The target is a NUDIX domain-containing protein from Bacillaceae.

Target sequence: MGYLKQKVLAYIIREKHGKQELLVHGHRDYPEAGLQVPAGTAEAGEPLEQALFREIQEETGITDVQLLEKLEVYSYFNEYRNEVQERHVFLLRIIEKLPERWDHIVEGDGEDEGLVFICSWLPIEGLQLSGEMGKSLKLIQAARFRG

Starting binder sequence: MTELEKLEILSTFVIKGRQSVKDLKEALKERGNPEDAAIIPILKKMVMLFSLAGMAIDQRKEELEQ

Backbone model:
């Protein structure tokens, strides 16, 4: 039996040397969990865009980022949490200058509070992310060509 | 037994373990006994660790299936 959760996923991109890169994070103390994008569950009554910016700040420390568009909504069953996640994937562009790599202690009062995320930038082509978080990456190229 | 079959057994253990610890944590929170104050954060961490283990197992299963 599963429970429905509304989850936001942040595809934060930058352009470096003519190539698009995605902000990803691993876990300092649990690298076997693989790479993810900033993500989290919207709180009761919380608009999805508000949840998006809150989770980005809590998990990466980034506060100055531009939302470009919503790429996709898809369902994912997380068997370990026994929940169906309705995943809302958003495309954002970084505005502030950030390091190539930094550690961030996850903030807030969720289950991930206190974990150390290692944030970095990786090329989007061929990128593999944990938990099907990379399912919508193909849509970044379509958005690029629309411009 | 294949490595994939071993990983499926581990997945089942992690699923059941996480649920059991989460259920206990929620029961203690609902009871509201102040004497449980030190235990609840430990159970929260245990739930989180089970979730991370599940992610690692799934990552390994995906690698074997490629």
């Amino acid at each position: 039996m599963g429970y429905l959760k509304q989850k936001v996923l942040a595809y934060i991109i930058r352009e470096k040397h003519g190539k698009q890169e995605l902000l990803v994070h691993g876990h300092r103390d649990y690298p076997e969990a693989g790479l993810q994008v900033p993500a989290g569950t919207a709180e009761a009554g919380e608009p999805l865009e508000q949840a998006l910016f809150r989770e980005i700040q809590e998990e990466t420390g980034i506060t100055d980022v531009q939302l470009l568009e919503k790429l996709e909504v898809y369902s994912y069953f997380n068997e370990y949490r026994n929940e169906v996640q309705e995943r809302h994937v958003f495309l954002l562009r970084i505005i502030e200058k950030l390091p190539e790599r930094w550690d961030h202690i996850v903030e807030g009062d969720g289950e991930d509070e206190g974990l150390v995320f290692i944030c970095s930038w990786l090329p989007i082509e061929g990128l593999q992310l944990s938990g099907e978080m990379g399912k919508s990456l193909k849509l970044i190229q379509a958005a690029r060509f629309r411009g | 037994m294949t490595e994939l079959e071993k990983l499926e057994i581990l997945s089942t253990f992690v699923i059941k373990g996480r649920q059991s610890v989460k259920d206990l944590k929620e029961a203690l929170k609902e009871r509201g006994n102040p004497e449980d104050a030190a235990i609840i954060p430990i159970l929260k961490k245990m739930v989180m660790l089970f979730s991370l283990a599940g992610m690692a197992i799934d990552q390994r299963k995906e690698e074997l299936e490629q």

All structures and effects described here are computed predictions, and none has been measured in an experiment.

## Mutant 1: positions 18 and 44

The binder receives two changes, R to Y at position 18 and K to L at position 44. R18, in the first helix, lies against target Y80 and R81, hydrogen-bonds to the Y80 backbone and forms a salt bridge with E111. K44, in the second helix, bonds to the backbone of target D109 and G110 and pairs with E113.

The mutant is predicted to bind worse, and no reliable pose emerges. Removing positive charges from beside an acidic loop is a plausible cause, though neither change can be blamed individually.

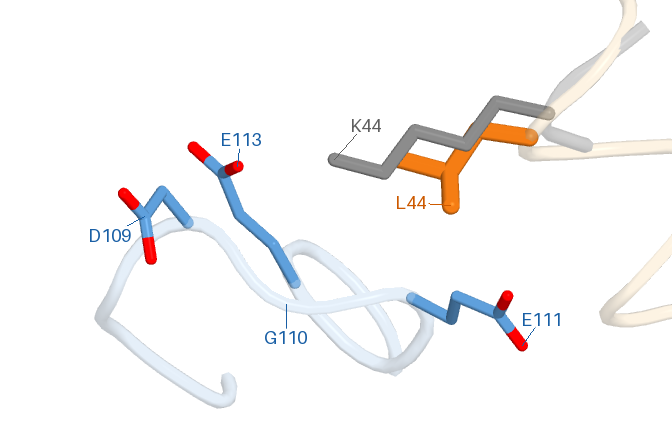
K to L at position 44, overlaid on the earlier pose near target D109, G110, E111 and E113, with the old side chain gray, the new one orange and target residues blue. Here and below, any dashes link polar atoms that lie close in one sampled model; the text follows the consensus of the predictions, so the two can differ.

## Mutant 2: position 19

Q to L at position 19 replaces a first-helix residue that has no persistent target contact. Predicted affinity decreases, and the binder's placement becomes uncertain. The contacts offer no explanation.

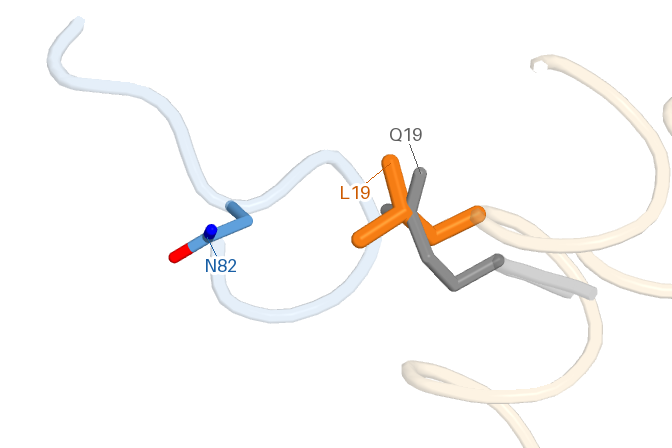
Q to L at position 19, with target N82.

## Mutant 3: positions 18 and 54

R to S at position 18 accompanies G to V at position 54. R18 engages target Y80, R81 and E111, whereas G54, in the second helix, only grazes Y80.

Predicted binding is essentially unchanged, and the starting sequence remains the working design. The binder adopts a different pose, however, with S18 against target I105 and V54 against D103. The tie therefore says little about whether the original pose tolerates either change.

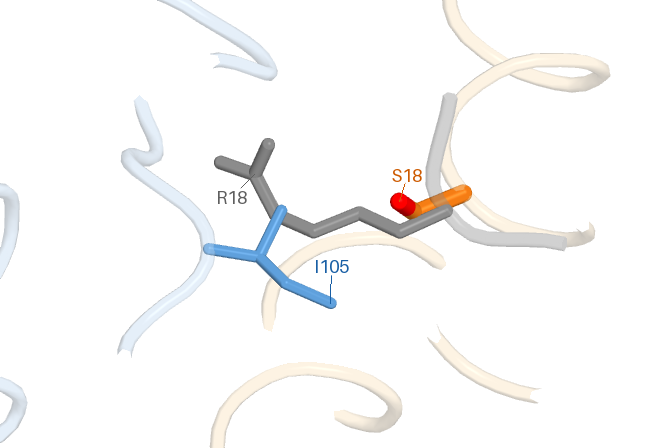
R to S at position 18 near target I105, with the old binder overlaid on the new pose.

## Mutant 4: positions 18 and 22

Here R to K at position 18 is combined with K to R at position 22. R18 touches target Y80, R81 and E111, while K22, one turn along, has no regular partner.

The pair is predicted to weaken binding and leaves the pose unresolved. Net charge is preserved, so the shape or placement of the charged groups may matter.

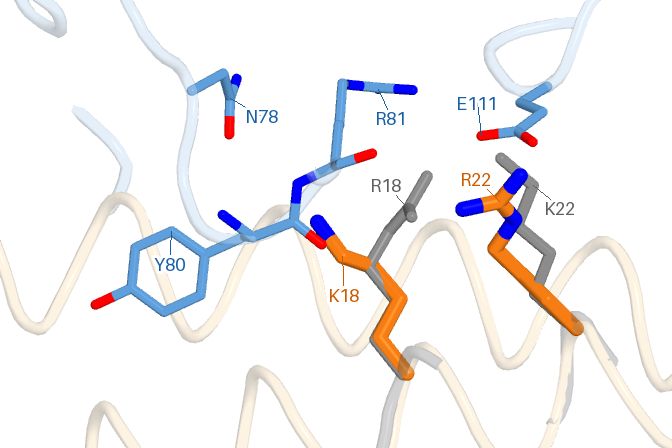
R to K at position 18 and K to R at position 22, overlaid on the earlier pose near target N78, Y80, R81 and E111.

## Mutant 5: positions 51 and 65

The changes are S to D at position 51 and E to Q at position 65, both in the second helix. S51 only brushes target R81, and E65 makes no lasting contact.

Predicted affinity increases, and this mutant becomes the working design. D51 forms a salt bridge with target R81, although it also approaches the like-charged E111, and binder M55 loses contact with target Q36. Q65 still has no partner. The new charge pair is the likeliest explanation, but the changes are not tested separately.

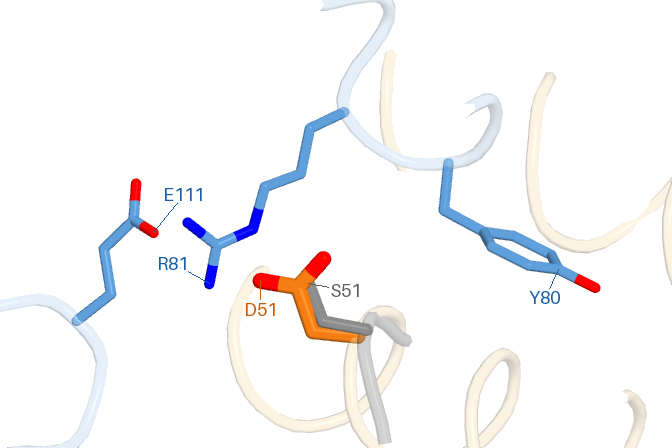
S to D at position 51, with target Y80, R81 and E111.

## Mutant 6: position 14

V to F at position 14 enlarges a first-helix side chain that rests on target Y80. The modelled interface deteriorates sharply, with no dependable pose. The space beside Y80 probably accommodates valine but not an added aromatic ring.

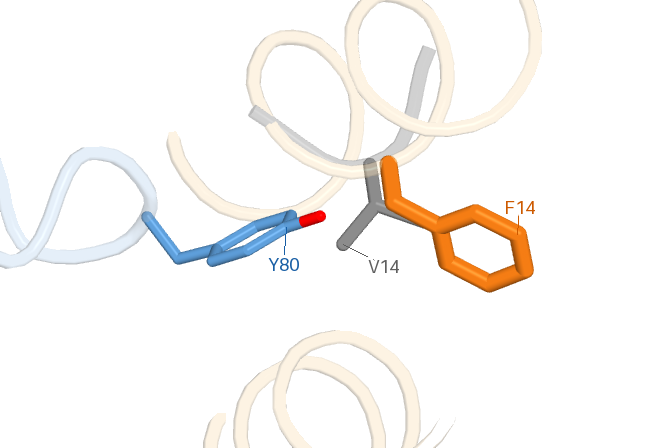
V to F at position 14, with target Y80.

## Mutant 7: positions 18 and 66

R to E at position 18 is paired with Q to I at position 66. In the working design, R18 lies against target Y80 and R81, despite sharing the latter's charge. The terminal Q66 has no stable contact.

This combination is predicted to bind much worse, and its pose is undetermined. Charge reversal at the interface is the more obvious suspect, although this mutant alone cannot establish that.

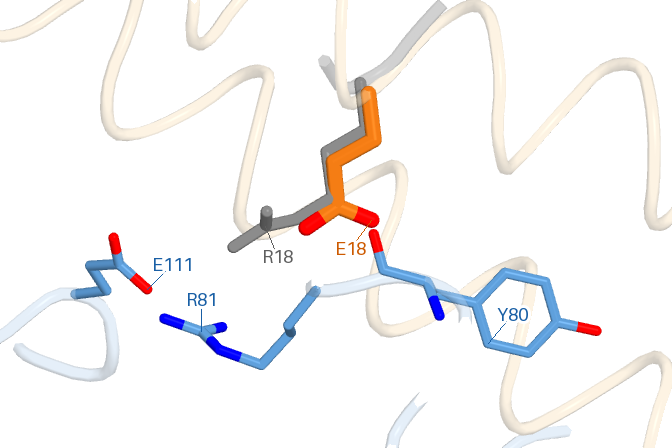
R to E at position 18, with target Y80, R81 and E111.

## Mutant 8: position 15

I to L at position 15 moves the branch point of a side chain that contacts target E79 and Y80. The change is predicted to diminish binding greatly, and no convincing pose remains. Since size and hydrophobicity are conserved, this site appears to depend on the shape of isoleucine.

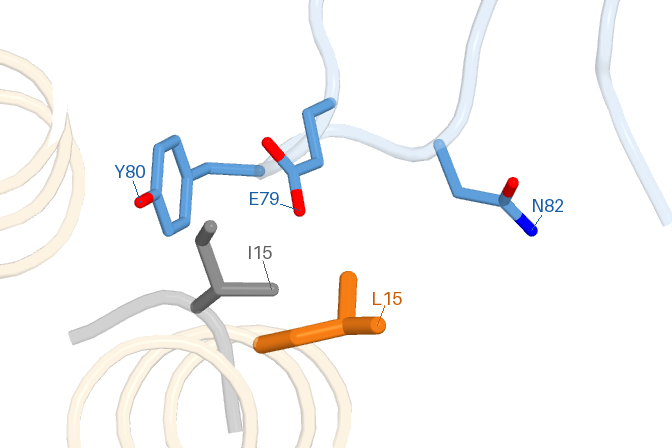
I to L at position 15, with target E79, Y80 and N82.

## Mutant 9: position 18

R to E at position 18 is now made alone, replacing the arginine that lies against target Y80 and R81. Predicted affinity decreases steeply, again without a trustworthy pose, so the reversal is sufficient for a loss like that of mutant 7. Glutamate might be expected to suit target R81, but repulsion from target E111 and binder D51 may outweigh that attraction.

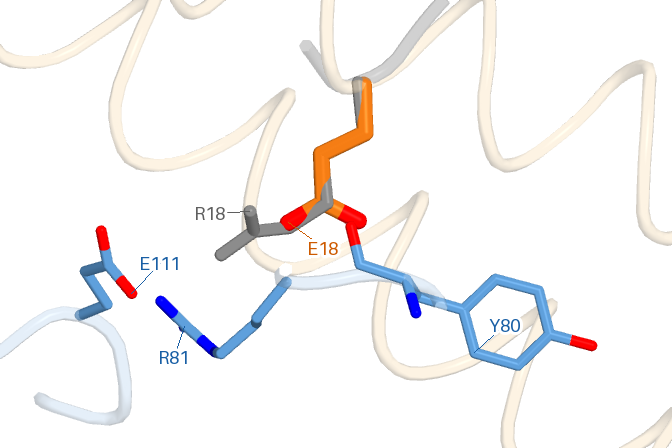
R to E at position 18 as a single change, with target Y80, R81 and E111.

## Mutant 10: positions 18 and 56

R to A at position 18 comes with A to M at position 56. R18 contacts target Y80 and R81, and A56, in the second helix, touches target E32.

Predicted binding holds about level, so the working design is retained. A18 scarcely reaches Y80, while M56 spreads across target Y30, E32 and A33. Binder K22 gains a hydrogen bond to the target R81 backbone, and binder M48 meets target E111. Binder D51 bonds to target N78 and moves away from E111, but binder K44 loses its salt bridge with target E113. Gains may offset losses, and arginine at position 18 appears dispensable in this combination.

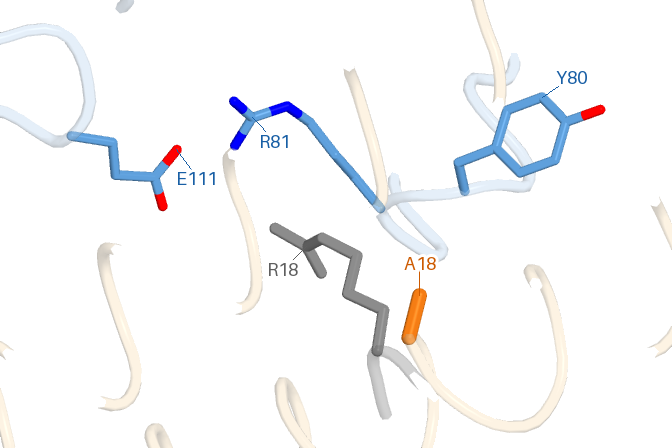
R to A at position 18, with target Y80, R81 and E111.

## Mutant 11: position 55

M to I at position 55 alters a second-helix residue that sits against target A33. The modelled interface is about as good as before, and the change is not adopted. I55 keeps the A33 contact, suggesting that either hydrophobic side chain can cover this small residue.

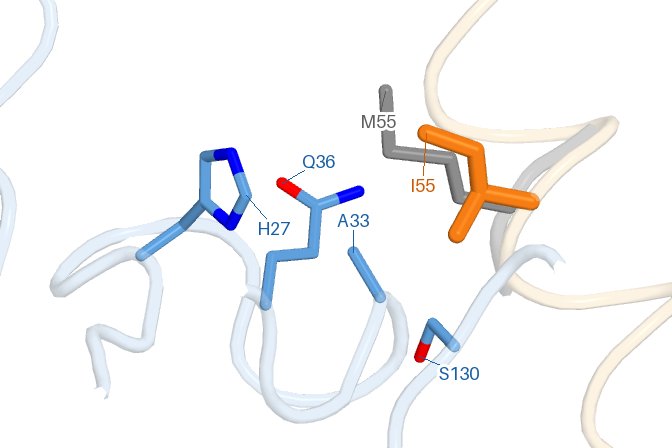
M to I at position 55, with target H27, A33, Q36 and S130.

## Mutant 12: position 52

L to I at position 52 reshapes a second-helix side chain lying against target H27 and Y30. This is predicted to strengthen binding, and the change joins the working design. I52 keeps the Y30 contact but not that with H27. Its branching may fit the tyrosine better, although the contacts alone do not explain the gain.

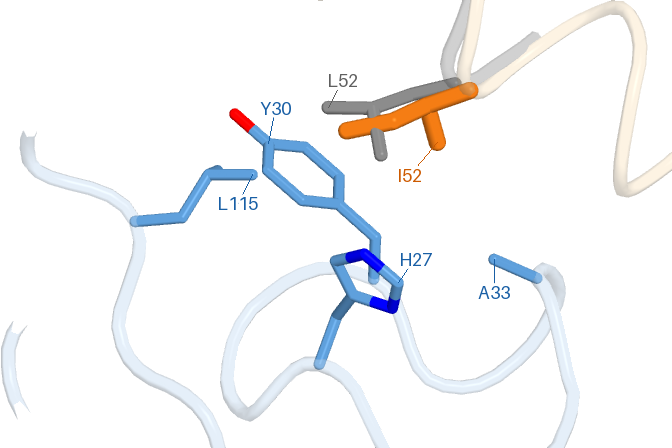
L to I at position 52, with target H27, Y30, A33 and L115.

## Mutant 13: position 58

D to L at position 58 replaces a second-helix aspartate that touches and hydrogen-bonds to target Y80, close to the like-charged E79.

The mutant is predicted to bind worse. L58 makes only glancing contact with target Y76, Y80 and G131, and binder R18 no longer rests on Y80. The lost hydrogen bond and packing were probably worth more than relief from charge repulsion.

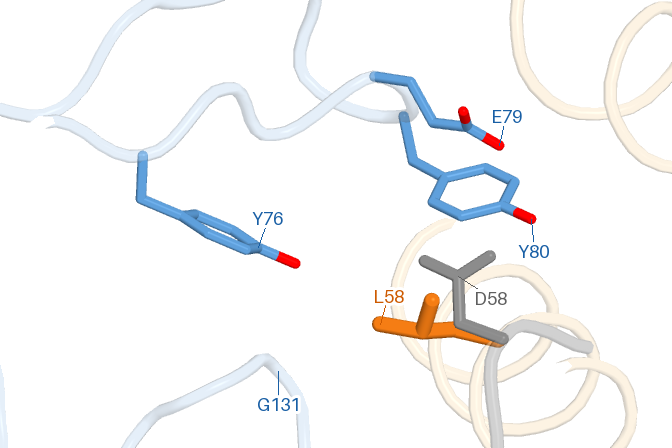
D to L at position 58, with target Y76, E79, Y80 and G131.

## Mutant 14: position 49

L to W at position 49 enlarges a second-helix residue in contact with target Y30. The modelled interface deteriorates. W49 still touches only Y30, so its extra bulk finds no new partner and may be harder to accommodate.

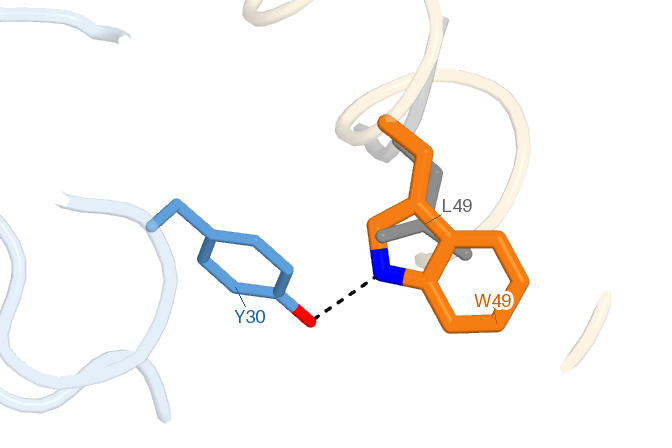
L to W at position 49, with target Y30.

## Mutant 15: position 48

M to W at position 48 replaces a flexible side chain that leans on target L115. Predicted affinity decreases, even though W48 reaches target Y30, E111 and D112 as well as L115. The large, rigid ring may crowd the acidic loop or shield its charges from water.

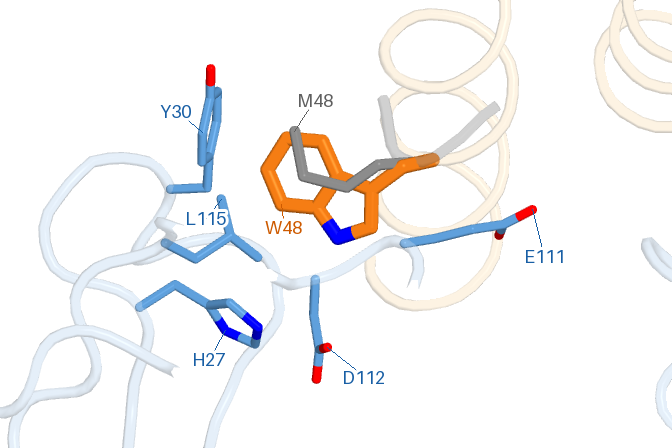
M to W at position 48, with target H27, Y30, E111, D112 and L115.

## Mutant 16: positions 44 and 51

K to R at position 44 is combined with D to E at position 51. K44 bonds to the backbone of target D109 and G110, touches E111 and pairs with E113. D51 pairs with target R81, near E111.

Together the changes are predicted to weaken binding severely. R44 retains only the E111 contact, whereas E51 keeps the salt bridge and also lies against R81. This points to position 44, where arginine may not fit the loop as lysine does, but neither change is isolated.

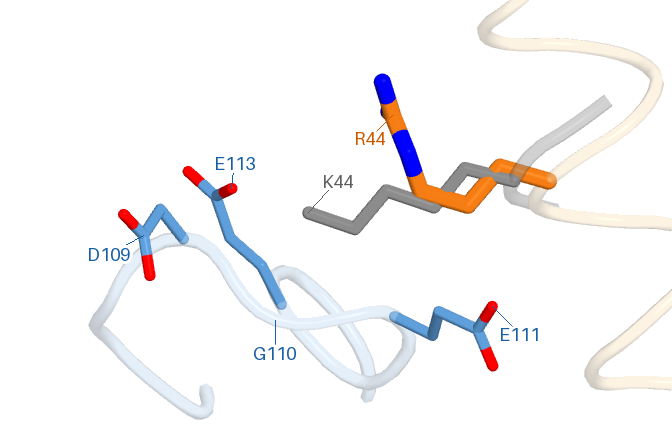
K to R at position 44, with target D109, G110, E111 and E113.

## Mutant 17: position 59

Q to N at position 59 shortens a second-helix side chain that hydrogen-bonds to target S130. The change is predicted to boost binding and is carried forward. N59 keeps the S130 bond and adds hydrogen bonds to the backbone of target E32 and A33, probably because the shorter chain positions its amide between these sites.

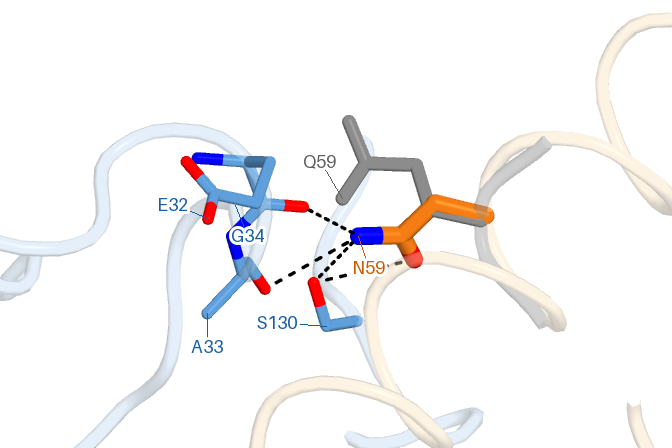
Q to N at position 59, with target E32, A33, G34 and S130.

## What the predictions favor

Mutant 17 is the best design overall and is predicted to bind far better than the starting sequence, in a confidently modelled pose. It carries S to D at position 51, L to I at position 52, Q to N at position 59 and E to Q at position 65.

Final binder sequence: MTELEKLEILSTFVIKGRQSVKDLKEALKERGNPEDAAIIPILKKMVMLFDIAGMAIDNRKEELQQ

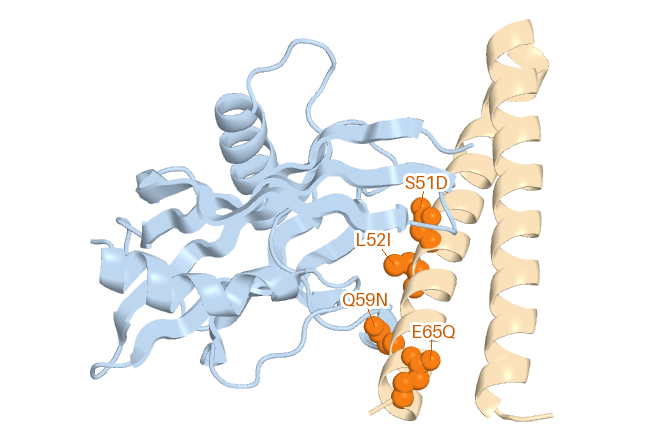
The final complex, with the target pale blue, the binder pale orange and side chains that differ from the start as orange spheres.

The predictions favor a close fit around target Y80, with binder V14 and I15 supplying compact hydrophobic surfaces and S11 and D58 supplying hydrogen bonds. Nearby, they favor complementary charges, with binder D51 facing target R81 and binder K44 engaging target E113 and the D109 and G110 backbone. Binder R18 pairs with target E111 in the final model, and although it is replaceable in some combinations, glutamate there is strongly disfavored.

Across target H27, Y30, A33 and L115, the preferred binder residues are hydrophobic and moderate in size: M48, L49, I52, and methionine or isoleucine at 55. A short amide at binder position 59 links target S130 with the E32 and A33 backbone.

The changes to avoid are aromatic bulk at binder positions 14, 48 and 49, and leucine at 15, 19 or 58. Even conservative substitutions need care, because predicted affinity for this target is sensitive to side-chain length and branching.